# A nanobody on the loop and helices of Ecaj_0351

The surface covered by this nanobody belongs to Ecaj_0351, a probable transcriptional regulatory protein from Anaplasmataceae. It combines an exposed loop with neighboring helices that mix acidic, amide and hydrophobic side chains. All structures and binding effects here were computed and would need confirming by experiment.

Target sequence: MAGHSQFANIKHRKGAQDAKRAQRFTKLIREIIVSAKQGLPDPEFNSRLRSAIIAAKKENLPKDRIDAAIKSATGNTQSDNYEEVVYEGYGPGNIALMIQTLTNNRNRTAAELRHALSKYNGKLGESGSVSFLFNHVGVIAYKAASIDNFDSLFNIAIELQALDVEETTQDESQEKMYYVTCNVQDFGNVRDQLFNKFSDAEFSRLFWKPSDILKIEDEEIQKKISSLMDLLENNDDVQYIDSNFTFC

Starting nanobody: QVQLQESGGGSVQAGGSLKLSCAASGRTFSFYYVGWFRQAPGQDREFVATITWSGATLYADSVKGRFTISRDNAKNTGYLQMNSLKPEDTAVYYCAAASDGTTPDESDYDYWGQGTQVTVSS

Predicted structure:
Amino acid sequence: MAGHSQFANIKHRKGAQDAKRAQRFTKLIREIIVSAKQGLPDPEFNSRLRSAIIAAKKENLPKDRIDAAIKSATGNTQSDNYEEVVYEGYGPGNIALMIQTLTNNRNRTAAELRHALSKYNGKLGESGSVSFLFNHVGVIAYKAASIDNFDSLFNIAIELQALDVEETTQDESQEKMYYVTCNVQDFGNVRDQLFNKFSDAEFSRLFWKPSDILKIEDEEIQKKISSLMDLLENNDDVQYIDSNFTFC
Amino acid sequence: QVQLQESGGGSVQAGGSLKLSCAASGRTFSFYYVGWFRQAPGQDREFVATITWSGATLYADSVKGRFTISRDNAKNTGYLQMNSLKPEDTAVYYCAAASDGTTPDESDYDYWGQGTQVTVSS
């Protein structure tokens, strides 16, 4: 049996990597600003801000841009008031979608998402319509090759009260991965403690983990899903898209 | 689960000192942020101090320079040294633990002790 396909769509799509670098930086800066407004502007005492900075550094957002974003969130100047809104819906093949957004205009964002979904035979749903198909968790991901001793990783994860440690193979790369899953409130601590023991993770984030996976075999439905995901990821308001599909 | 037990409360004259202790069950204490909060009669619970698992500290303005938070991870114990006590420091003091060091907001802390009374008489 292939690995756990519950993580099949956890990473940004390859097409999204071909998107303009400026758009990726815009989304990273938006997360930094929101995180710095939620708490202290000191990453030592603000886990979401620390997470946003780690993600930005992995994408090579320059330090001066990071510092400016934090300053703009805490200064006298009016900055955009982004709010976090998670939209729910269905896509082609009846796949479930959790769409995390940071938006300064809920009506605009909802209209844009509804249009994108309608274009590809999907539908934007009400809050709660698909979220029951998912568990909201923190995930810290390591390449299996970068972990010398799986038992060591597993034992530390237990001490940190992680929910699970899973091995799976990424479909695109065929690379074996270890996924440490934890409660959302533990995410910053689990990430930091694992970094202290093992080094930098391949990536880490909050994730809407699907309980079950829909296997999509129809090539025309696969094309519609791919086009929909690309369109959604090209929306500046969209931070992440989590779903319960895999391609066969 | 983490259980927290405060000790070291009591009565003292203004200008005196007390040292509070927060004993935790389990070796996982070293992975937690430790916070101290206090609640005076008729007031909301307020932040006093926090210490990260790595030793960084943050204090409320009202106690800076007078209170020192520390921890001994080998003993699964946090401490609050309170010097130069004033009558306005009279409160029930609560120890709290958080798995993630977000803000010093009490909603960020998952585990709480029962509280210990500190009374500072003039």

Numbering is sequential along each chain, with no antibody scheme applied. Every mutation was in the nanobody, and each trial was built on the best design so far, the incumbent.

## The helical face and CDR3

Trial 1 changed W to L at position 53, P to F at 104 and Y to G at 111. W53 had lain against target D192, Q193 and N196, and P104 against target L40, while Y111 had no stable contact. The predicted consequence was greatly weakened binding. No reliable pose emerged. Losing the broad indole was one plausible cause, but any of the three mutations could have contributed.

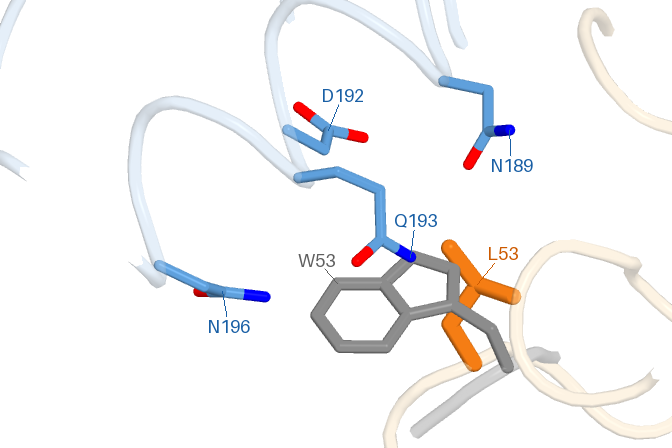
W to L at position 53 near target D192, Q193 and N196, with the old side chain gray, the new one orange and target residues blue. Each close-up shows one of several predicted models, with close polar atoms joined by dashes; a bond that most other predictions lack is treated as absent in the text.

Trial 2 changed F to Y at position 31, S to R at 99 and T to V at 103. F31 had packed against target E159, L160 and Q193, with a backbone hydrogen bond to N189. S99 had grazed target Q185, D186 and N189, and T103 had rested on target G39. Set against the incumbent, the variant was predicted to be superior, and all three mutations were kept. Y31 hydrogen-bonded to target E159, R99 formed a salt bridge with target D186, and V103 paired its backbone with that of target F45. Any of these could have helped.

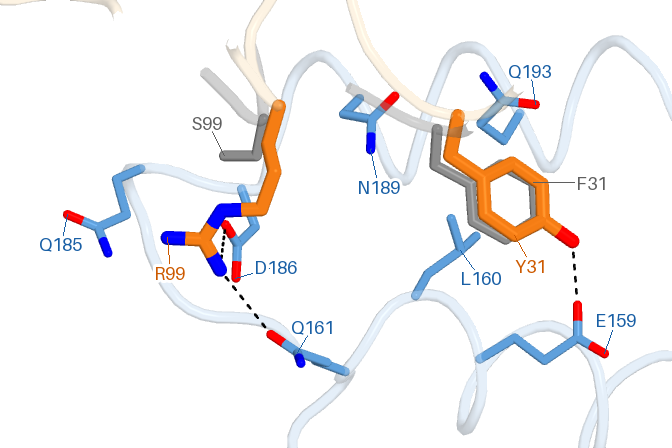
F to Y at position 31 and S to R at 99, with target E159, L160, D186 and N189.

Trial 3 changed Y to F at position 33, A to L at 98, T to N at 102 and D to L at 105. Y33 had brushed target E44, and T102 target F45, N46 and S47; the other two had no lasting contact. The model suggested stronger binding, and this became the incumbent. The new side chains still made little or no contact, so they offered no clear explanation. Elsewhere, L58 reached target L40 and D100 bonded to the backbone of target G188, while T50 left target F45.

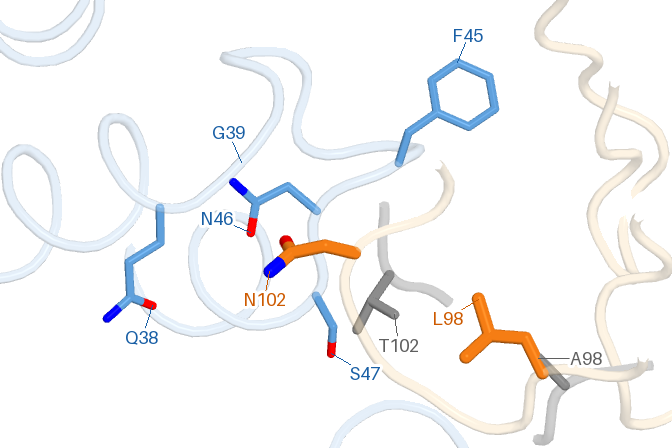
T to N at position 102 and A to L at 98, with target Q38, G39, F45, N46 and S47.

## The E44–F45 loop

Trial 4 changed R to K at position 27, S to T at 30, T to R at 52 and L to G at 58. R27 had leaned on target Q161, and S30 had skimmed target Q193. T52 and L58 had both packed against target F45, with L58 also covering L40. The combination was computed to be very unfavorable, and no dependable pose was found. Arginine may have crowded target F45 while glycine stripped away its hydrophobic partner.

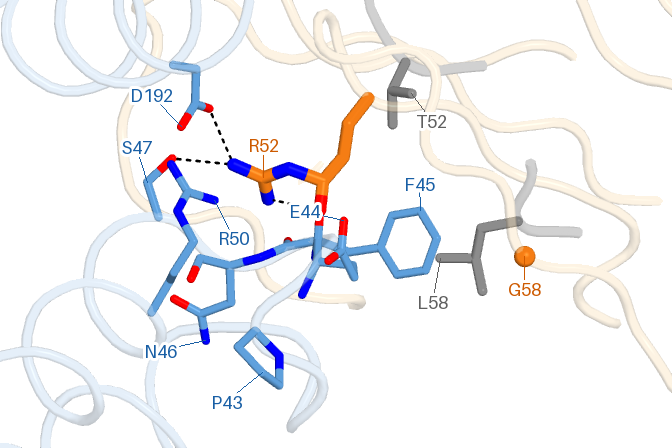
T to R at position 52 and L to G at 58, with target E44, F45 and R50.

Trial 5 changed F to M at position 33 and S to D at 54, both previously in glancing contact with target E44. Afterward, the predicted affinity was far lower, and the complex could not be modelled with confidence. A carboxylate close to target E44 might have been repelled, although the methionine could also have been responsible.

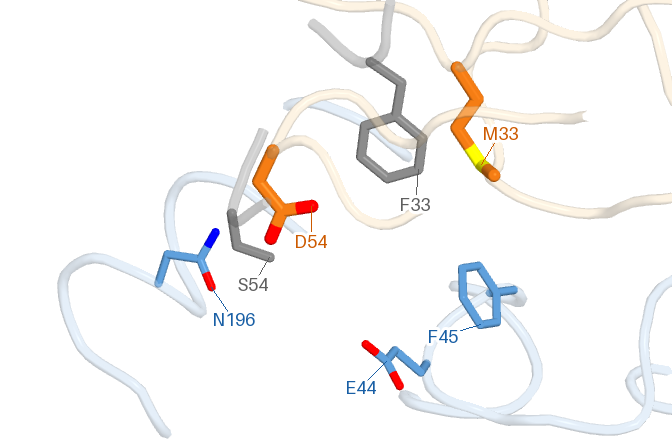
F to M at position 33 and S to D at 54, with target E44, F45 and N196.

## The acidic patch and the S47–G188 junction

Trial 6 changed Y back to F at position 31 and R back to S at 99. Y31 had hydrogen-bonded to target E159 and packed against it, L160 and Q193; R99 had paired with target D186. The predicted consequence was essentially preserved binding, and the incumbent stayed. F31 kept the packing without the hydrogen bond, and S99 only grazed the target. The two polar interactions together apparently added little here, perhaps because they only replaced bonds to water.

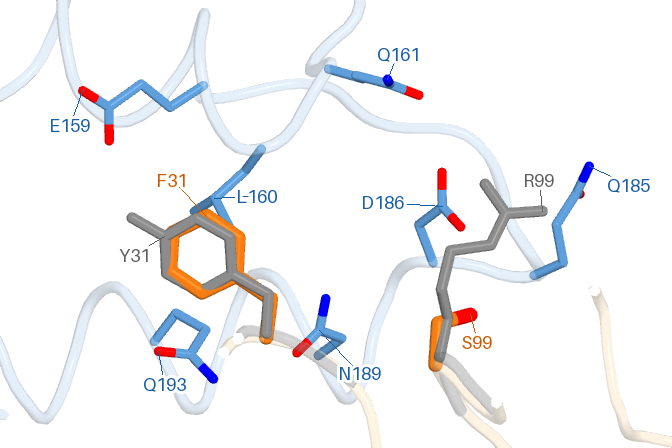
Y to F at position 31 and R to S at 99, with target E159, L160, D186 and Q193.

Trial 7 changed L to G at position 58, D to R at 100 and G to K at 101. L58 had covered target L40 and F45. D100 had hydrogen-bonded to target S47 and the G188 backbone, and G101 had shared a backbone bond with target S47. Against the incumbent, modelled binding was far inferior, with no trustworthy pose. Two long cations near target R50 may have fitted badly, and the leucine's packing was removed as well.

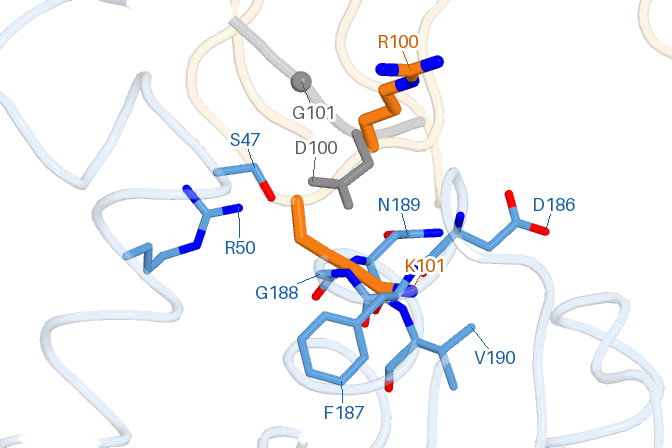
D to R at position 100 and G to K at 101, laid onto the incumbent's pose, with target S47, R50 and G188.

Trial 8 changed Y to F at position 31, R to S at 99, D to E at 100 and N to T at 102. Y31 had bonded to target E159, R99 to D186, and D100 to S47 and G188, while N102 had skimmed the target loop. The variant was expected to bind less strongly and was dropped. E100 kept the bond to target G188 but lost S47, shifting toward Q185 and F187; T102 settled on target G39 and N46. Since the first two mutations had been neutral together, the cost probably arose at 100 or 102.

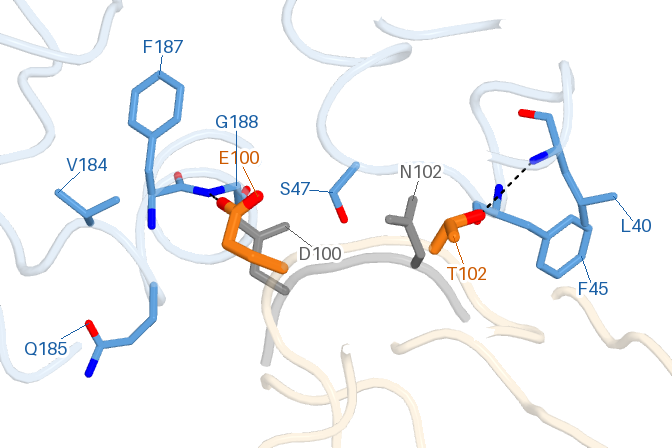
D to E at position 100 and N to T at 102, with target S47, Q185, F187 and G188.

## CDR2 and its neighbors across the site

Trial 9 changed T to A at position 57 and L to F at 58. T57 had just reached target F45, and L58 had packed against target L40 and F45. The pair was predicted to be unfavorable and was discarded. Both new residues kept the same partners, so the contacts did not explain the loss.

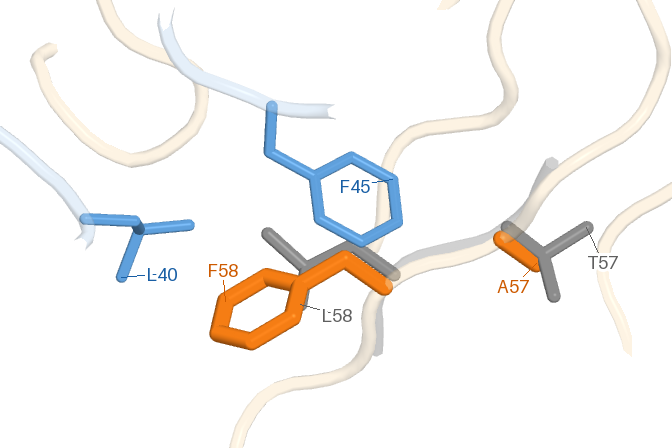
L to F at position 58 and T to A at 57, with target L40 and F45.

Trial 10 changed W to F at position 53 and D to E at 100. W53 had spanned target D192, Q193 and N196, and D100 had linked target S47 and G188. After these mutations, the computed affinity was lower. F53 reached only target D192, and E100 bonded to the target backbone at F187 and G188 but no longer to S47. The ring may have been too small, the acid too long, or both.

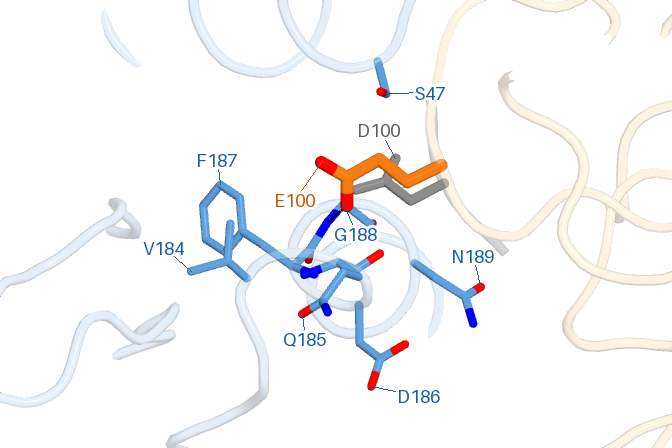
D to E at position 100, with target S47, Q185, F187 and G188.

Trial 11 changed only S to K at position 54, where the serine had grazed target E44. The predicted consequence was strengthened binding, and the lysine was carried forward. K54 had no persistent contact, so any attraction to target E44 presumably acted at a distance, which would also fit the earlier result with aspartate. Elsewhere, the backbones of Y31 and R99 gained bonds to target N189, and R99 bonded to target Q161.

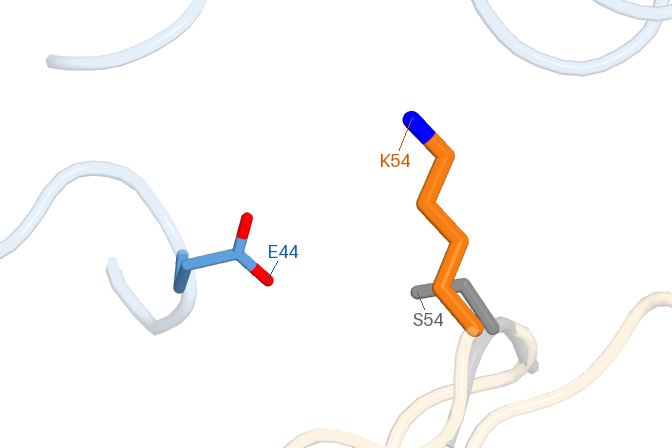
S to K at position 54, with target E44.

Trial 12 changed Y to K at position 31 and L to Y at 58. Y31 had packed against target E159, L160 and Q193 and bonded to E159 and N189; L58 had covered target L40 and F45. Compared with the incumbent, predicted binding was inferior. Y58 kept its partners, but K31 only brushed the helices, and R99 lost its bonds to target N189. Despite the nearby acid, a ring seemed to suit position 31 better than a positive charge, though the two mutations were not separated.

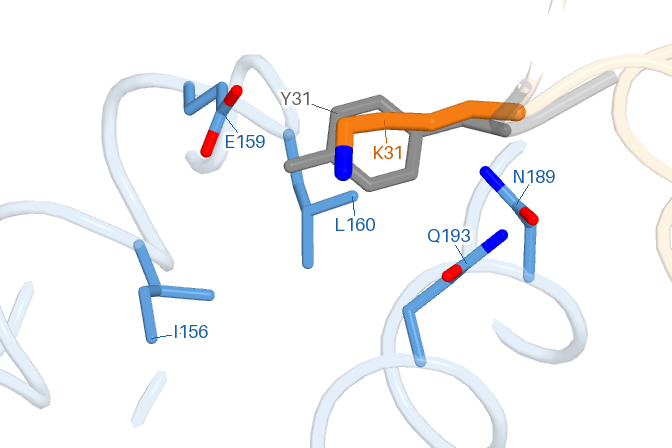
Y to K at position 31, with target E159, L160, N189 and Q193.

## The surface from R50 to N189

Trial 13 changed S to A at position 30, D to Q at 100, N to Q at 102 and P to S at 104. D100 had formed a salt bridge with target R50 and hydrogen bonds to S47 and the N189 backbone. P104 had rested on target L40, while S30 and N102 had made only light contact. The variant was expected to bind much less strongly. Q100 bonded instead to the target backbone at V184, Q185 and G188, S104 hardly reached target L40, and L58 lost it. Both the missing charge pair and the reduced packing may have mattered.

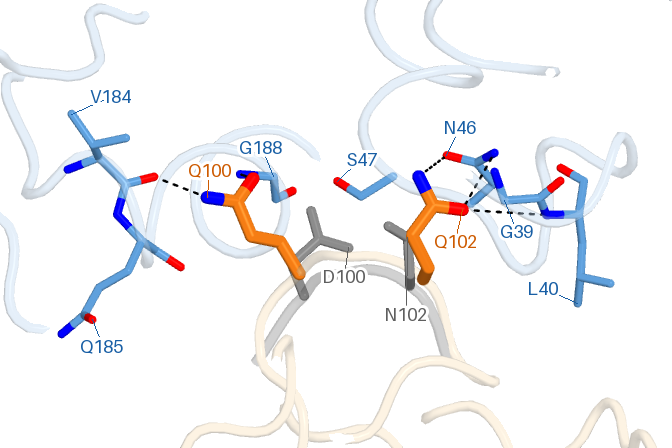
D to Q at position 100 and N to Q at 102, with target G39, N46, S47, Q185 and G188.

Trial 14 changed T to K at position 28, which had no regular partner, and D to W at 100, which had bridged target S47, R50 and N189. The computed effect was strongly unfavorable. K28 gained a salt bridge with target E159, but W100 merely lay against target S47, Q185 and G188. The new ion pair apparently could not repay the loss of the aspartate's polar network.

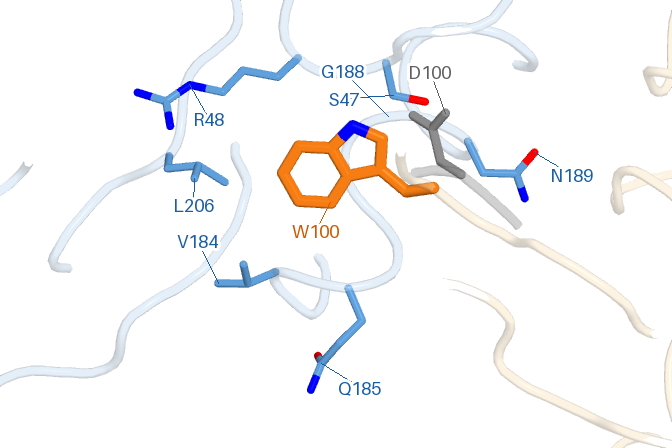
D to W at position 100, with target S47, Q185, G188 and N189.

Trial 15 changed F to E at position 33 and D to H at 100. F33 had skimmed target E44, and D100 had held target S47, R50 and N189. Afterward, the modelled affinity was much lower. H100 retained only a hydrogen bond to target S47, and E33 made no sustained contact. The lost salt bridge and a new acid near target E44 were both plausible causes.

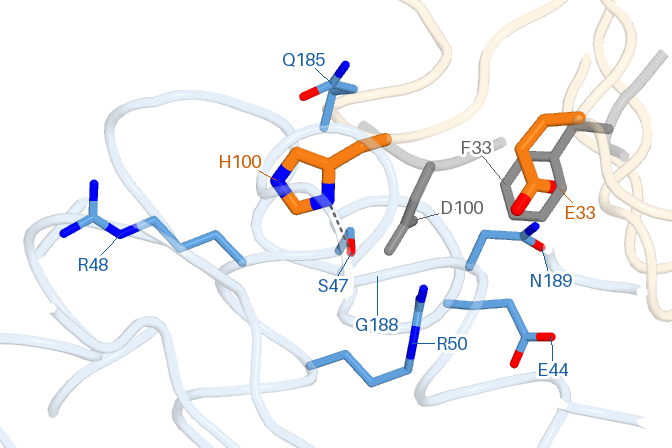
D to H at position 100 and F to E at 33, with target E44, S47, R50 and N189.

Trial 16 changed R to Q at position 27, T to P at 28, R to P at 99 and D to N at 100. R27 had touched target E159 and Q161, and T28 had no steady partner. R99 had bonded to target L160, Q161, D186 and N189, and D100 to S47, R50 and N189. The predicted consequence was severely weakened binding, without a credible pose. Proline lacks a backbone NH and asparagine lacks charge, so these neighbors may have lost their grip together.

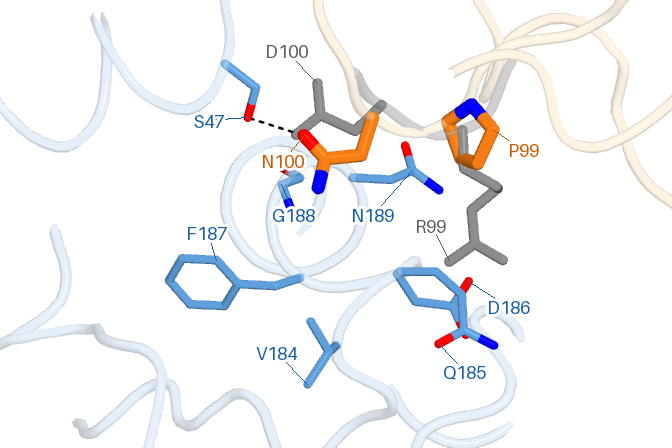
D to N at position 100 and R to P at 99, with target S47, D186, G188 and N189.

Trial 17 changed L to W at position 58 and R to F at 99. L58 had covered target L40 and F45, and R99 had made its salt bridge with target D186 and hydrogen bonds to L160, Q161 and N189. Set against the incumbent, the variant was predicted to be superior, and both mutations were kept. W58 covered the same pair. F99 packed against target L160, D186, N189 and V190 and preserved the backbone bond to N189, which W53 now also bonded. Burying more hydrophobic surface probably outweighed the lost salt bridge, although neither mutation was tested alone.

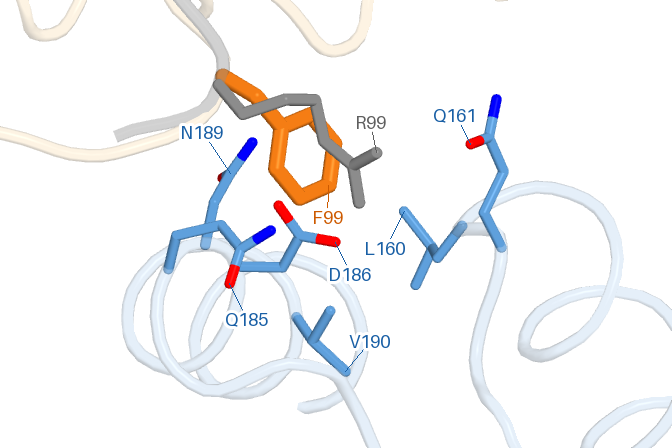
R to F at position 99, with target L160, D186, N189 and V190.

## The whole interface

That variant was the best overall, with a confidently modelled interface and predicted binding far better than the start. It carried Y31, F33, K54, W58, L98, F99, N102, V103 and L105.

Final nanobody: QVQLQESGGGSVQAGGSLKLSCAASGRTFSYYFVGWFRQAPGQDREFVATITWKGATWYADSVKGRFTISRDNAKNTGYLQMNSLKPEDTAVYYCAALFDGNVPLESDYDYWGQGTQVTVSS

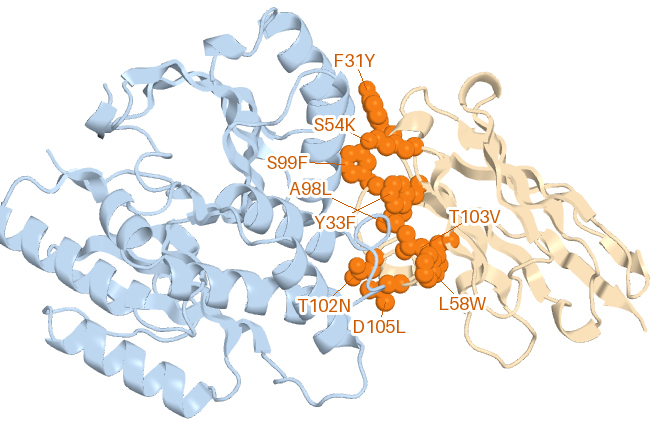
The final complex, with the target pale blue, the nanobody pale orange and side chains that differ from the start as orange spheres.

The predictions favored a short acid at nanobody position 100, linking target S47 and R50 to the backbone of G188 and N189. Every variant that replaced D100 fared worse, even with glutamate, though all carried other mutations. On the helices, they favored aromatic rings: tyrosine or phenylalanine at 31 against target E159, L160 and Q193, tryptophan at 53 against Q193 and N196, and phenylalanine at 99 against L160 and V190.

Over target L40 and F45, the favored arrangement was T52, A56, P104 and leucine or tryptophan at 58, with the backbones of G101 and V103 bonding to target S47 and F45. Aromatic character at 58 was no guarantee, since variants with phenylalanine or tyrosine there lost ground. Lysine at 54 was the only mutation with an isolated predicted benefit.

With the caveat that these changes came in groups, the predictions argued against acids at 33 or 54 near target E44, glycine at 58, proline at 99, long cations at 52 or 101, and trading ring packing at 31 or 53 for lysine or a smaller side chain.